The target was a YceI family protein from Crocinitomicaceae.

Target sequence: MEIKTSNSTVNFTIKKLFFLTVEGKLPGVIGTVNWNENDLSTSNVELQIPLANLDTKNAKRNEHLKQKDFFNVAEYPKIVFSSNEITKENNQFWVNGLLMIAGTTNNIKFPFQLKDGNITGKLSLDRNDFKVGKIPSFIASNIVNITFNCLIS

Starting minibinder: MWGIIKFSKKDFTFYLYKKGDLAIFKIEYNKLGKSLEVKMKLSEEEALKLFNKIIEWVLEDVQ

A model of the two together, with the target as the first chain:
């Protein structure tokens, strides 16, 4: 199964100055999903998210986020996720895998739901684990909240 | 040397001043009546460099 890019969203939020919320969209997610609910050991997810069209509704911020101190899009144009294990715990699906952002790869685990071909969920990341943004936490929070809704077919 | 430095642009007002050994950075967001204050032990030169950088970081996100 493939991700239907036009029907799929990946959004993030981050706090600035503790009281402002910056929202961003990461359009253009592509990938493949092999899904067998009866044997999750044969299931996997491979995703890529291009960063060229990231949109925070502020053109100057969009360009700044692509620079070397943030996403470094010139060198690392895509976010990449590869699943290692998909499990079900108390009627909740979990995926464990490797996430690469700006050239740094970390193992992450997060919950998701699959219903009617839609993979949905939320996770939080610490941007310092990926060396994204050399900016003090009082200017921009270390925690980035991510919401995803991806259609597979 | 360490008087109060104030800079206003758009919806923000920035302050740098000294309290004892601490540089005090204050940022006011006038649109919501909210502010943030942080304190660091810095030299005058370091504090001025950081003050200008804080202004740059904050104002880059505001059109």
């Amino acid at each position: 199964m493939e991700i239907k890019t036009s029907n799929s969203t990946v959004n993030f939020t981050i706090k600035k100055l503790f009281f402002l919320t910056v929202e961003g969209k990461l359009p253009g997610v592509i990938g493949t999903v092999n899904w067998n609910e009866n044997d999750l050991s044969t299931s996997n997810v491979e995703l890529q998210i291009p960063l060229a069209n990231l949109d925070t509704k502020n053109a100057k911020r969009n360009e700044h986020l692509k620079q070397k101190d943030f996403f470094n899009v010139a060198e690392y144009p895509k976010i990449v996720f590869s699943s290692n294990e998909i499990t079900k715990e108390n009627n909740q699906f979990w995926v464990n895998g490797l996430l690469m952002i700006a050239g740094t790869t970390n193992n992450i685990k997060f919950p998701f739901q699959l219903k009617d071909g839609n993979i949905t969920g939320k996770l939080s990341l610490d941007r310092n684990d990926f060396k994204v943004g050399k900016i003090p936490s009082f200017i921009a929070s270390n925690i980035v909240n991510i919401t995803f809704n991806c259609l597979i077919s | 040397m360490w008087g109060i430095i104030k800079f206003s642009k758009k919806d923000f007002t920035f302050y740098l001043y000294k309290k004892g050994d601490l540089a005090i950075f204050k940022i006011e967001y006038n649109k919501l009546g909210k502010s943030l204050e942080v304190k660091m032990k810095l030299s005058e030169e370091e504090a001025l460099k950081l003050f200008n950088k804080i202004i740059e970081w904050v104002l880059e996100d505001v059109q």

Every structure and outcome here was computed rather than measured, so each verdict on binding is a prediction from a modelled interface.

## Design 1

Ser35Lys and Glu60Gly were together predicted to be neutral, so the starting binder remained the reference, the best design so far. Ser35, on the binder's fourth strand, had only grazed the target's Phe19, and lysine made no lasting contact. Glu60, in the binder's helix, had brushed the target's Asn58, Lys60, Arg61 and His64, and glycine lost only the touch on His64. Apparently little was at stake.

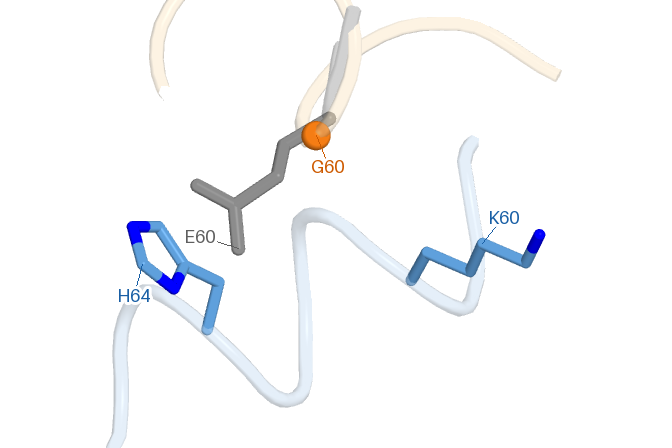
Glu60Gly beside the target's Lys60 and His64, with the old side chain gray, the new one orange and target residues blue. The close-ups each come from a single predicted structure, whose polar contacts are dashed; only those that persist from model to model count as bonds in the text.

## Design 2

Phe12Glu with Gln63Leu also came out neutral in the prediction, and the reference stayed. Phe12, on the binder's second strand, had packed against the target's Leu17 and Leu20, whereas the charged glutamate merely skimmed Leu20. At the binder's tail, where glutamine had made no steady contact, Leu63 packed on the target's Leu17 and Ile139 and formed backbone hydrogen bonds with Lys16 and Arg61. The binder shifted, with its Phe14 and Phe25 gaining contacts and its Leu36 and Ile54 losing some. Gains and losses may have cancelled.

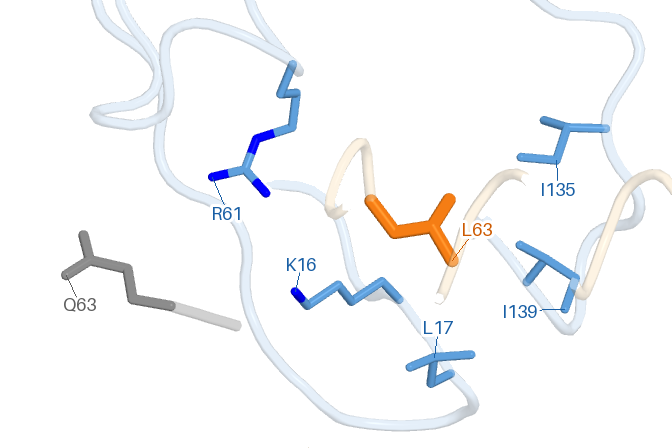
Gln63Leu with the target's Lys16, Leu17, Arg61, Ile135 and Ile139, the old binder laid onto the new pose.

## Design 3

Lys34Leu and Trp57Asp were predicted to be strongly deleterious. In the reference, the binder's Lys34 lay against the target's Phe19, while Trp57, in the helix, covered the target's Ile135, Pro136 and Ile139 and made a backbone hydrogen bond to Lys16. The variant had no reliable placement. A small, charged aspartate would suit that greasy patch poorly, although either edit could have contributed.

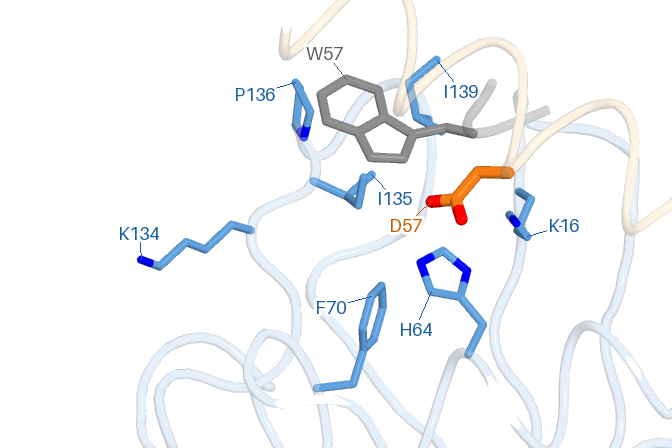
Trp57Asp with target residues including Lys16, Ile135, Pro136 and Ile139.

## Design 4

For Leu36Tyr with Ile54Val, the prediction was deleterious. The binder's Leu36 had nestled against the target's Leu17, Phe18 and Phe138, and Ile54 had reached from the helix to Phe138 and Ile139. No trustworthy pose emerged. Tyrosine may have been too bulky, or valine too short.

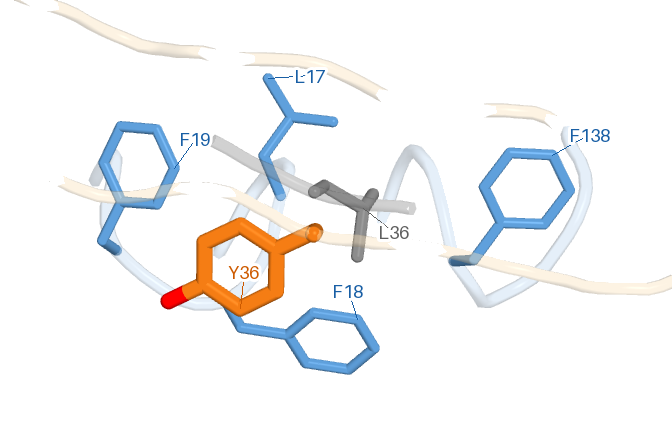
Leu36Tyr among the target's Leu17, Phe18, Phe19 and Phe138.

## Design 5

Trp57Tyr and Glu60Leu were predicted to be deleterious, and the binder could not be placed with confidence. Tyrosine kept an aromatic ring but offered less surface for the target's Ile135, Pro136 and Ile139. Leucine put a nonpolar group near the target's Lys60 and Arg61. Either mismatch could explain the result.

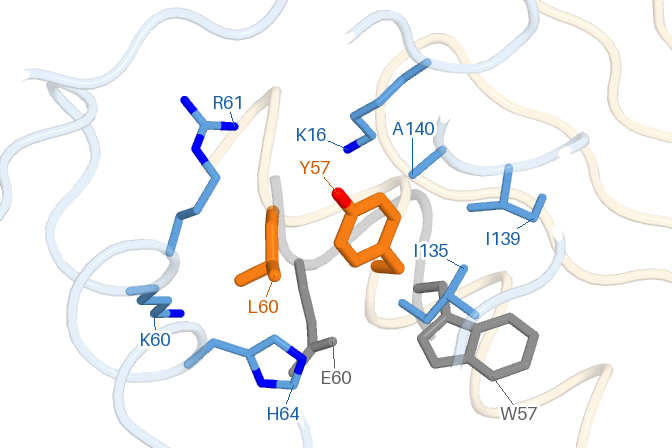
Trp57Tyr and Glu60Leu with target residues including Lys60, Arg61, His64, Ile135 and Ile139.

## Design 6

Leu36Ile and Glu60Asp were predicted to be beneficial, and both were carried into a new reference. The binder's Ile36 kept leucine's contacts with the target's Leu17, Phe18 and Phe138 and added Phe19. Asp60 retained the negative charge and only brushed the target's Lys60, Arg61 and His64. The branched isoleucine, well suited to a strand, may have fitted the aromatic cluster better, but its effect was not isolated.

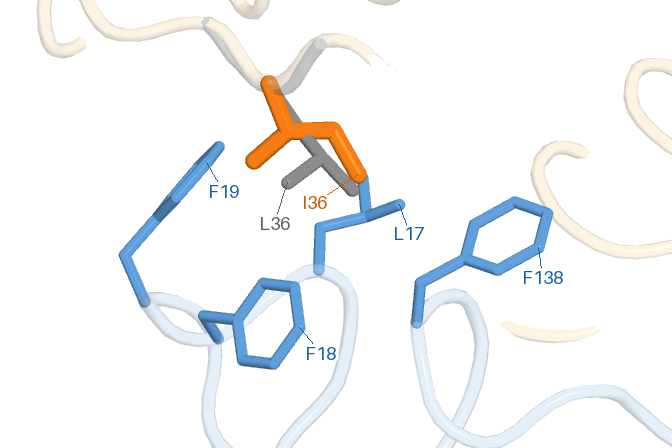
Leu36Ile among the target's Leu17, Phe18, Phe19 and Phe138.

## Design 7

Pairing Trp57Ala with Val62Ile was predicted to be strongly deleterious, leaving no dependable pose. The binder's Val62 had packed on the target's Lys16, and isoleucine was a modest enlargement. Alanine, however, removed the whole ring that had covered the target's Ile135, Pro136 and Ile139, making it the likelier cause.

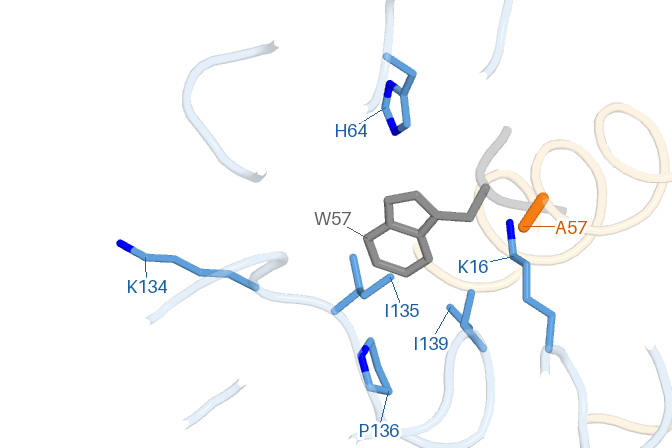
Trp57Ala with target residues including Ile135, Pro136 and Ile139.

## Design 8

Val38Ile and Asp61Lys gave a deleterious prediction. On the binder's fourth strand, isoleucine packed on the target's Phe138 just as valine had. In the helix, Asp61 had lain against the target's Lys16 and made a backbone hydrogen bond to Arg61, but lysine only grazed His64. A positive charge was plausibly unwelcome among these basic residues. The binder's Asp60 gained salt bridges to the target's Lys16 and Arg61, evidently without compensating.

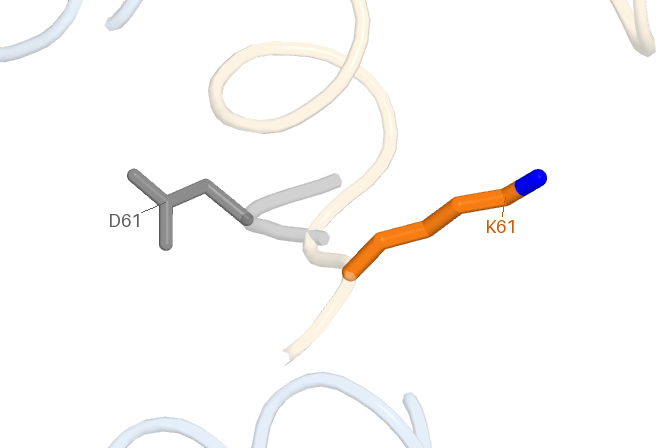
Asp61Lys, with the old binder laid onto the new pose and no target residue near enough to draw.

## Design 9

Tyr29Phe with Val62Thr was predicted to be deleterious. On the binder's third strand, phenylalanine preserved tyrosine's packing against the target's Phe19 and Leu20. The more polar Thr62 lost valine's hold on the target's Lys16. That was the visible loss, though the missing tyrosine hydroxyl might also have mattered.

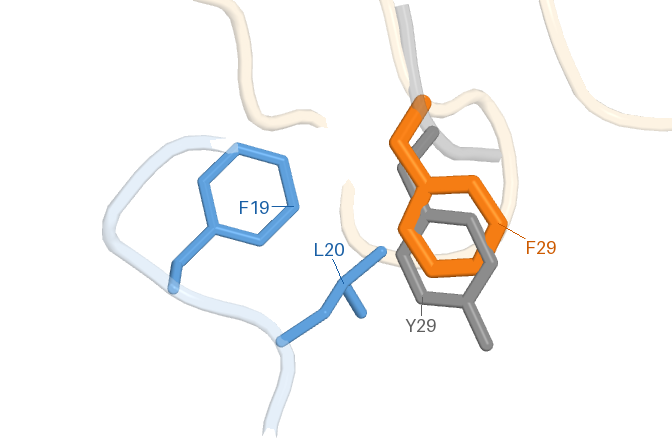
Tyr29Phe against the target's Phe19 and Leu20.

## Design 10

Asn30Lys and Asp61Asn were predicted to be beneficial, and this design became the reference. Binder position 30, in a loop, made no steady target contact before or after. Asn61 traded aspartate's contacts for a backbone hydrogen bond to the target's Lys16, a hydrogen bond to His64 and packing on Ile135. The binder's Val62 took over the target's Leu17 from Val58 and gained a backbone hydrogen bond to Arg61. An uncharged residue may have settled more easily beside Ile135.

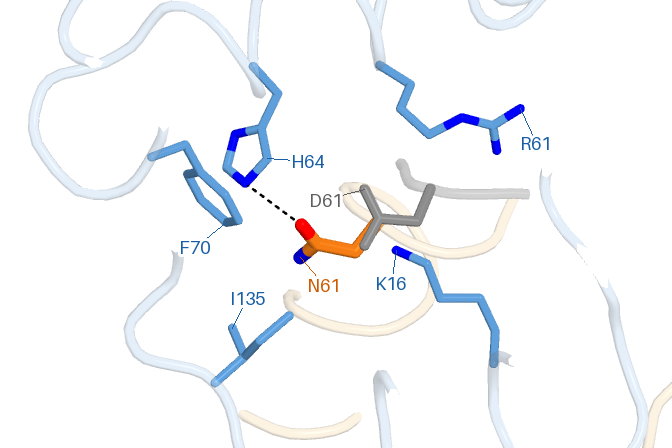
Asp61Asn with the target's Lys16, Arg61, His64, Phe70 and Ile135.

## Design 11

Ser35Pro and Val38Glu, both on the binder's fourth strand, were predicted to be strongly deleterious. Ser35 had hardly touched the target's Phe19, while Val38 had packed on Phe138. The variant found no convincing pose. Proline could have disrupted the strand, and glutamate would have set a charge against an aromatic ring.

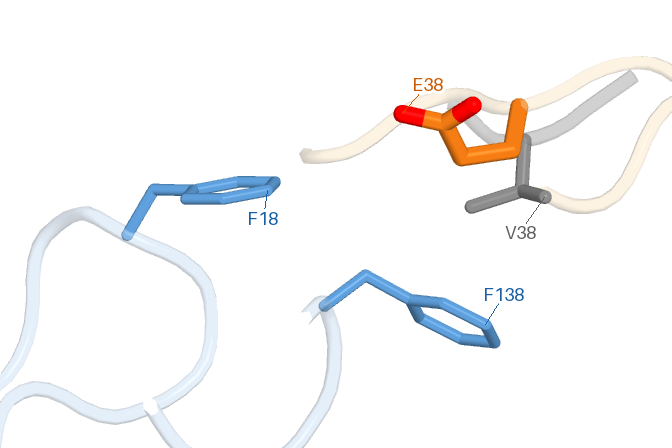
Val38Glu near the target's Phe18 and Phe138, the variant laid onto the earlier design's pose.

## Design 12

Tyr29Phe returned with Gln63Lys, and the predicted effect was strongly deleterious. The binder's Phe29 again packed on the target's Phe19 and Leu20. Gln63 had by now acquired a backbone hydrogen bond to the target's Asn58, whereas lysine only brushed Asn58 and Arg61. These small changes did not explain so large a drop.

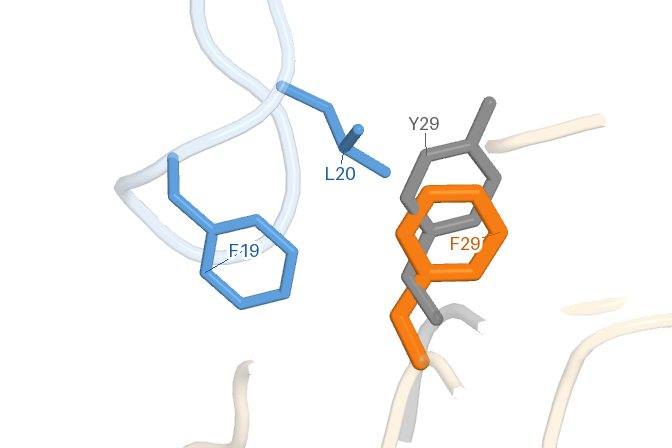
Tyr29Phe beside the target's Phe19 and Leu20.

## Design 13

Met40Trp with Ile54Gln was predicted to be strongly deleterious and yielded no reliable pose. The binder's Met40 had skimmed the target's Phe138, and Ile54 had packed against it. Tryptophan may have crowded the site, or polar glutamine may have been a poor partner for the ring.

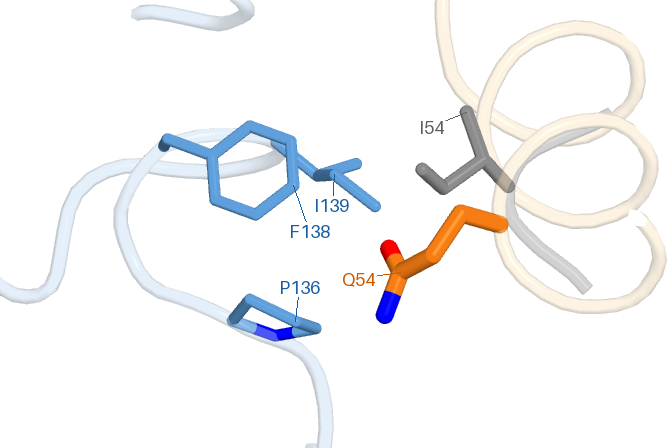
Ile54Gln near the target's Pro136, Phe138 and Ile139.

## Design 14

The prediction for Asp60His and Val62Trp was strongly deleterious. The binder's Asp60 had formed a salt bridge with the target's Lys60 and packed on His64. Histidine kept that packing and hydrogen-bonded to His64, but lost the bridge. Trp62 still lay on the target's Lys16, yet gave up valine's Leu17 contact and backbone hydrogen bond to Arg61. Both lost charge and excess bulk were plausible causes.

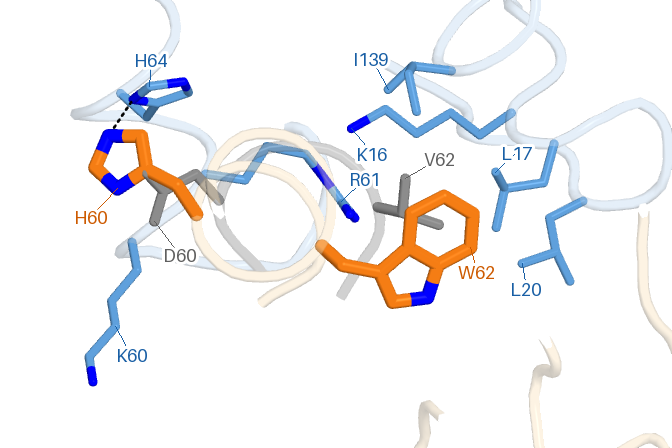
Val62Trp and Asp60His with target residues including Lys16, Leu17, Lys60, Arg61 and His64.

## Design 15

Ile27Leu and Asp60Leu were predicted to be strongly deleterious, with the binder's placement uncertain. Ile27, on the binder's third strand, had packed on the target's Leu17, and leucine altered its shape. Leu60 could not form the salt bridge to the target's Lys60. Since glycine had been tolerated there earlier, a bulky nonpolar group may have mattered as much as the missing charge.

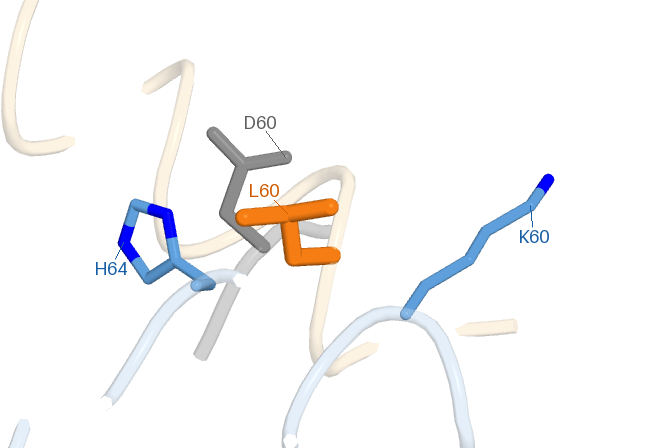
Asp60Leu beside the target's Lys60 and His64.

## Design 16

Ser35Arg with Met40Phe was predicted to be neutral, and neither edit was kept. Like serine, the binder's Arg35 only grazed the target's Phe19. Phe40 packed on the target's Phe138, which methionine had hardly reached, but the added contact brought no net gain.

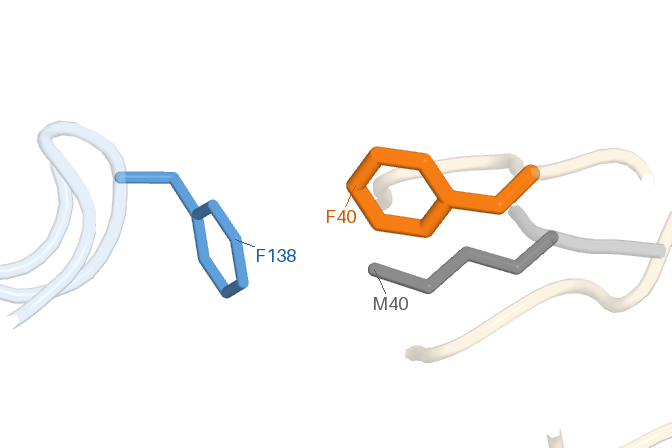
Met40Phe beside the target's Phe138.

## Design 17

Leu32Ser and Asn61Phe were predicted to be beneficial, and both entered the reference. The binder's loop residue 32 exchanged a light touch on the target's Leu20 for one on Phe19. Phe61 kept the backbone hydrogen bond to the target's Lys16 and the packing on Ile135. It lost the hydrogen bond to His64 but packed against His64, Leu65 and Phe70. The ring probably filled a hydrophobic site that asparagine had only begun to reach, though the edits were not separated.

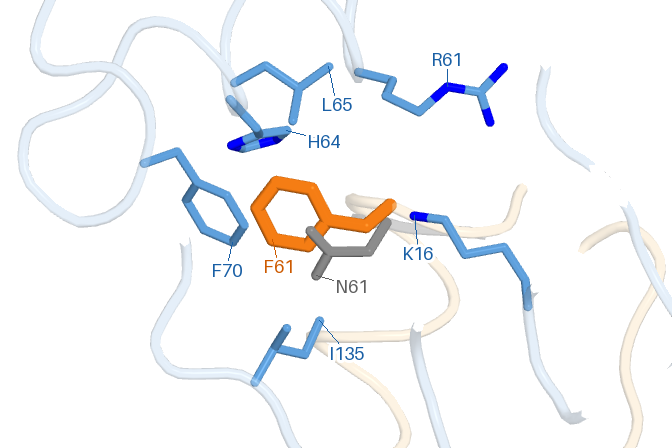
Asn61Phe with the target's Lys16, Arg61, His64, Leu65, Phe70 and Ile135.

## What the target wants

Design 17 was the best overall, combining Asn30Lys, Leu32Ser, Leu36Ile, Glu60Asp and Asp61Phe. It was predicted to bind far better than the start, with a confidently modelled interface.

Final minibinder: MWGIIKFSKKDFTFYLYKKGDLAIFKIEYKKSGKSIEVKMKLSEEEALKLFNKIIEWVLDFVQ

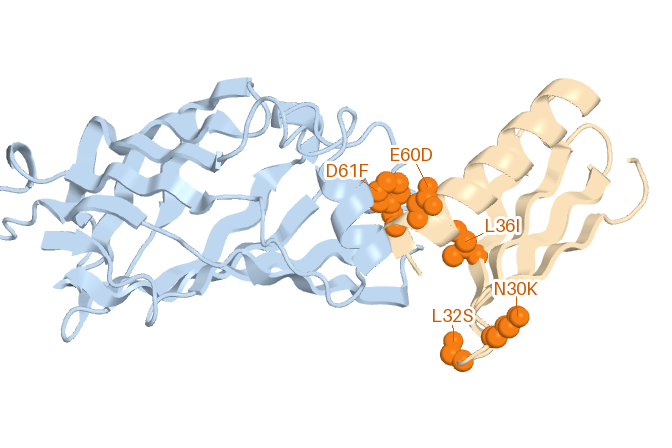
The final complex, with the target pale blue, the binder pale orange and side chains that differ from the start as orange spheres.

Because edits came in pairs, each preference is an inference. The predictions favored a largely hydrophobic binder sheet, with Phe12, Ile27, Tyr29, Lys34 and Ile36 covering the target's Leu17 to Leu20, and the branched Ile36, Val38 and helical Ile54 meeting Phe138.

In the binder's helix, they favored the broad ring of Trp57 over the target's Ile135, Pro136 and Ile139, and the aromatic Phe61 against His64, Leu65, Phe70 and Ile135. They also favored a short, acidic Asp60 near the target's Lys60 and His64, a compact Val62 against Lys16 and Leu17, and Gln63 at the tail beside Asn58 and Arg61.

The predictions argued against replacing the binder's Trp57 with anything smaller, putting charged or polar groups at 38 or 54, adding bulk at 36 or 62, and placing proline at 35, leucine at 60 or lysine at 61 or 63.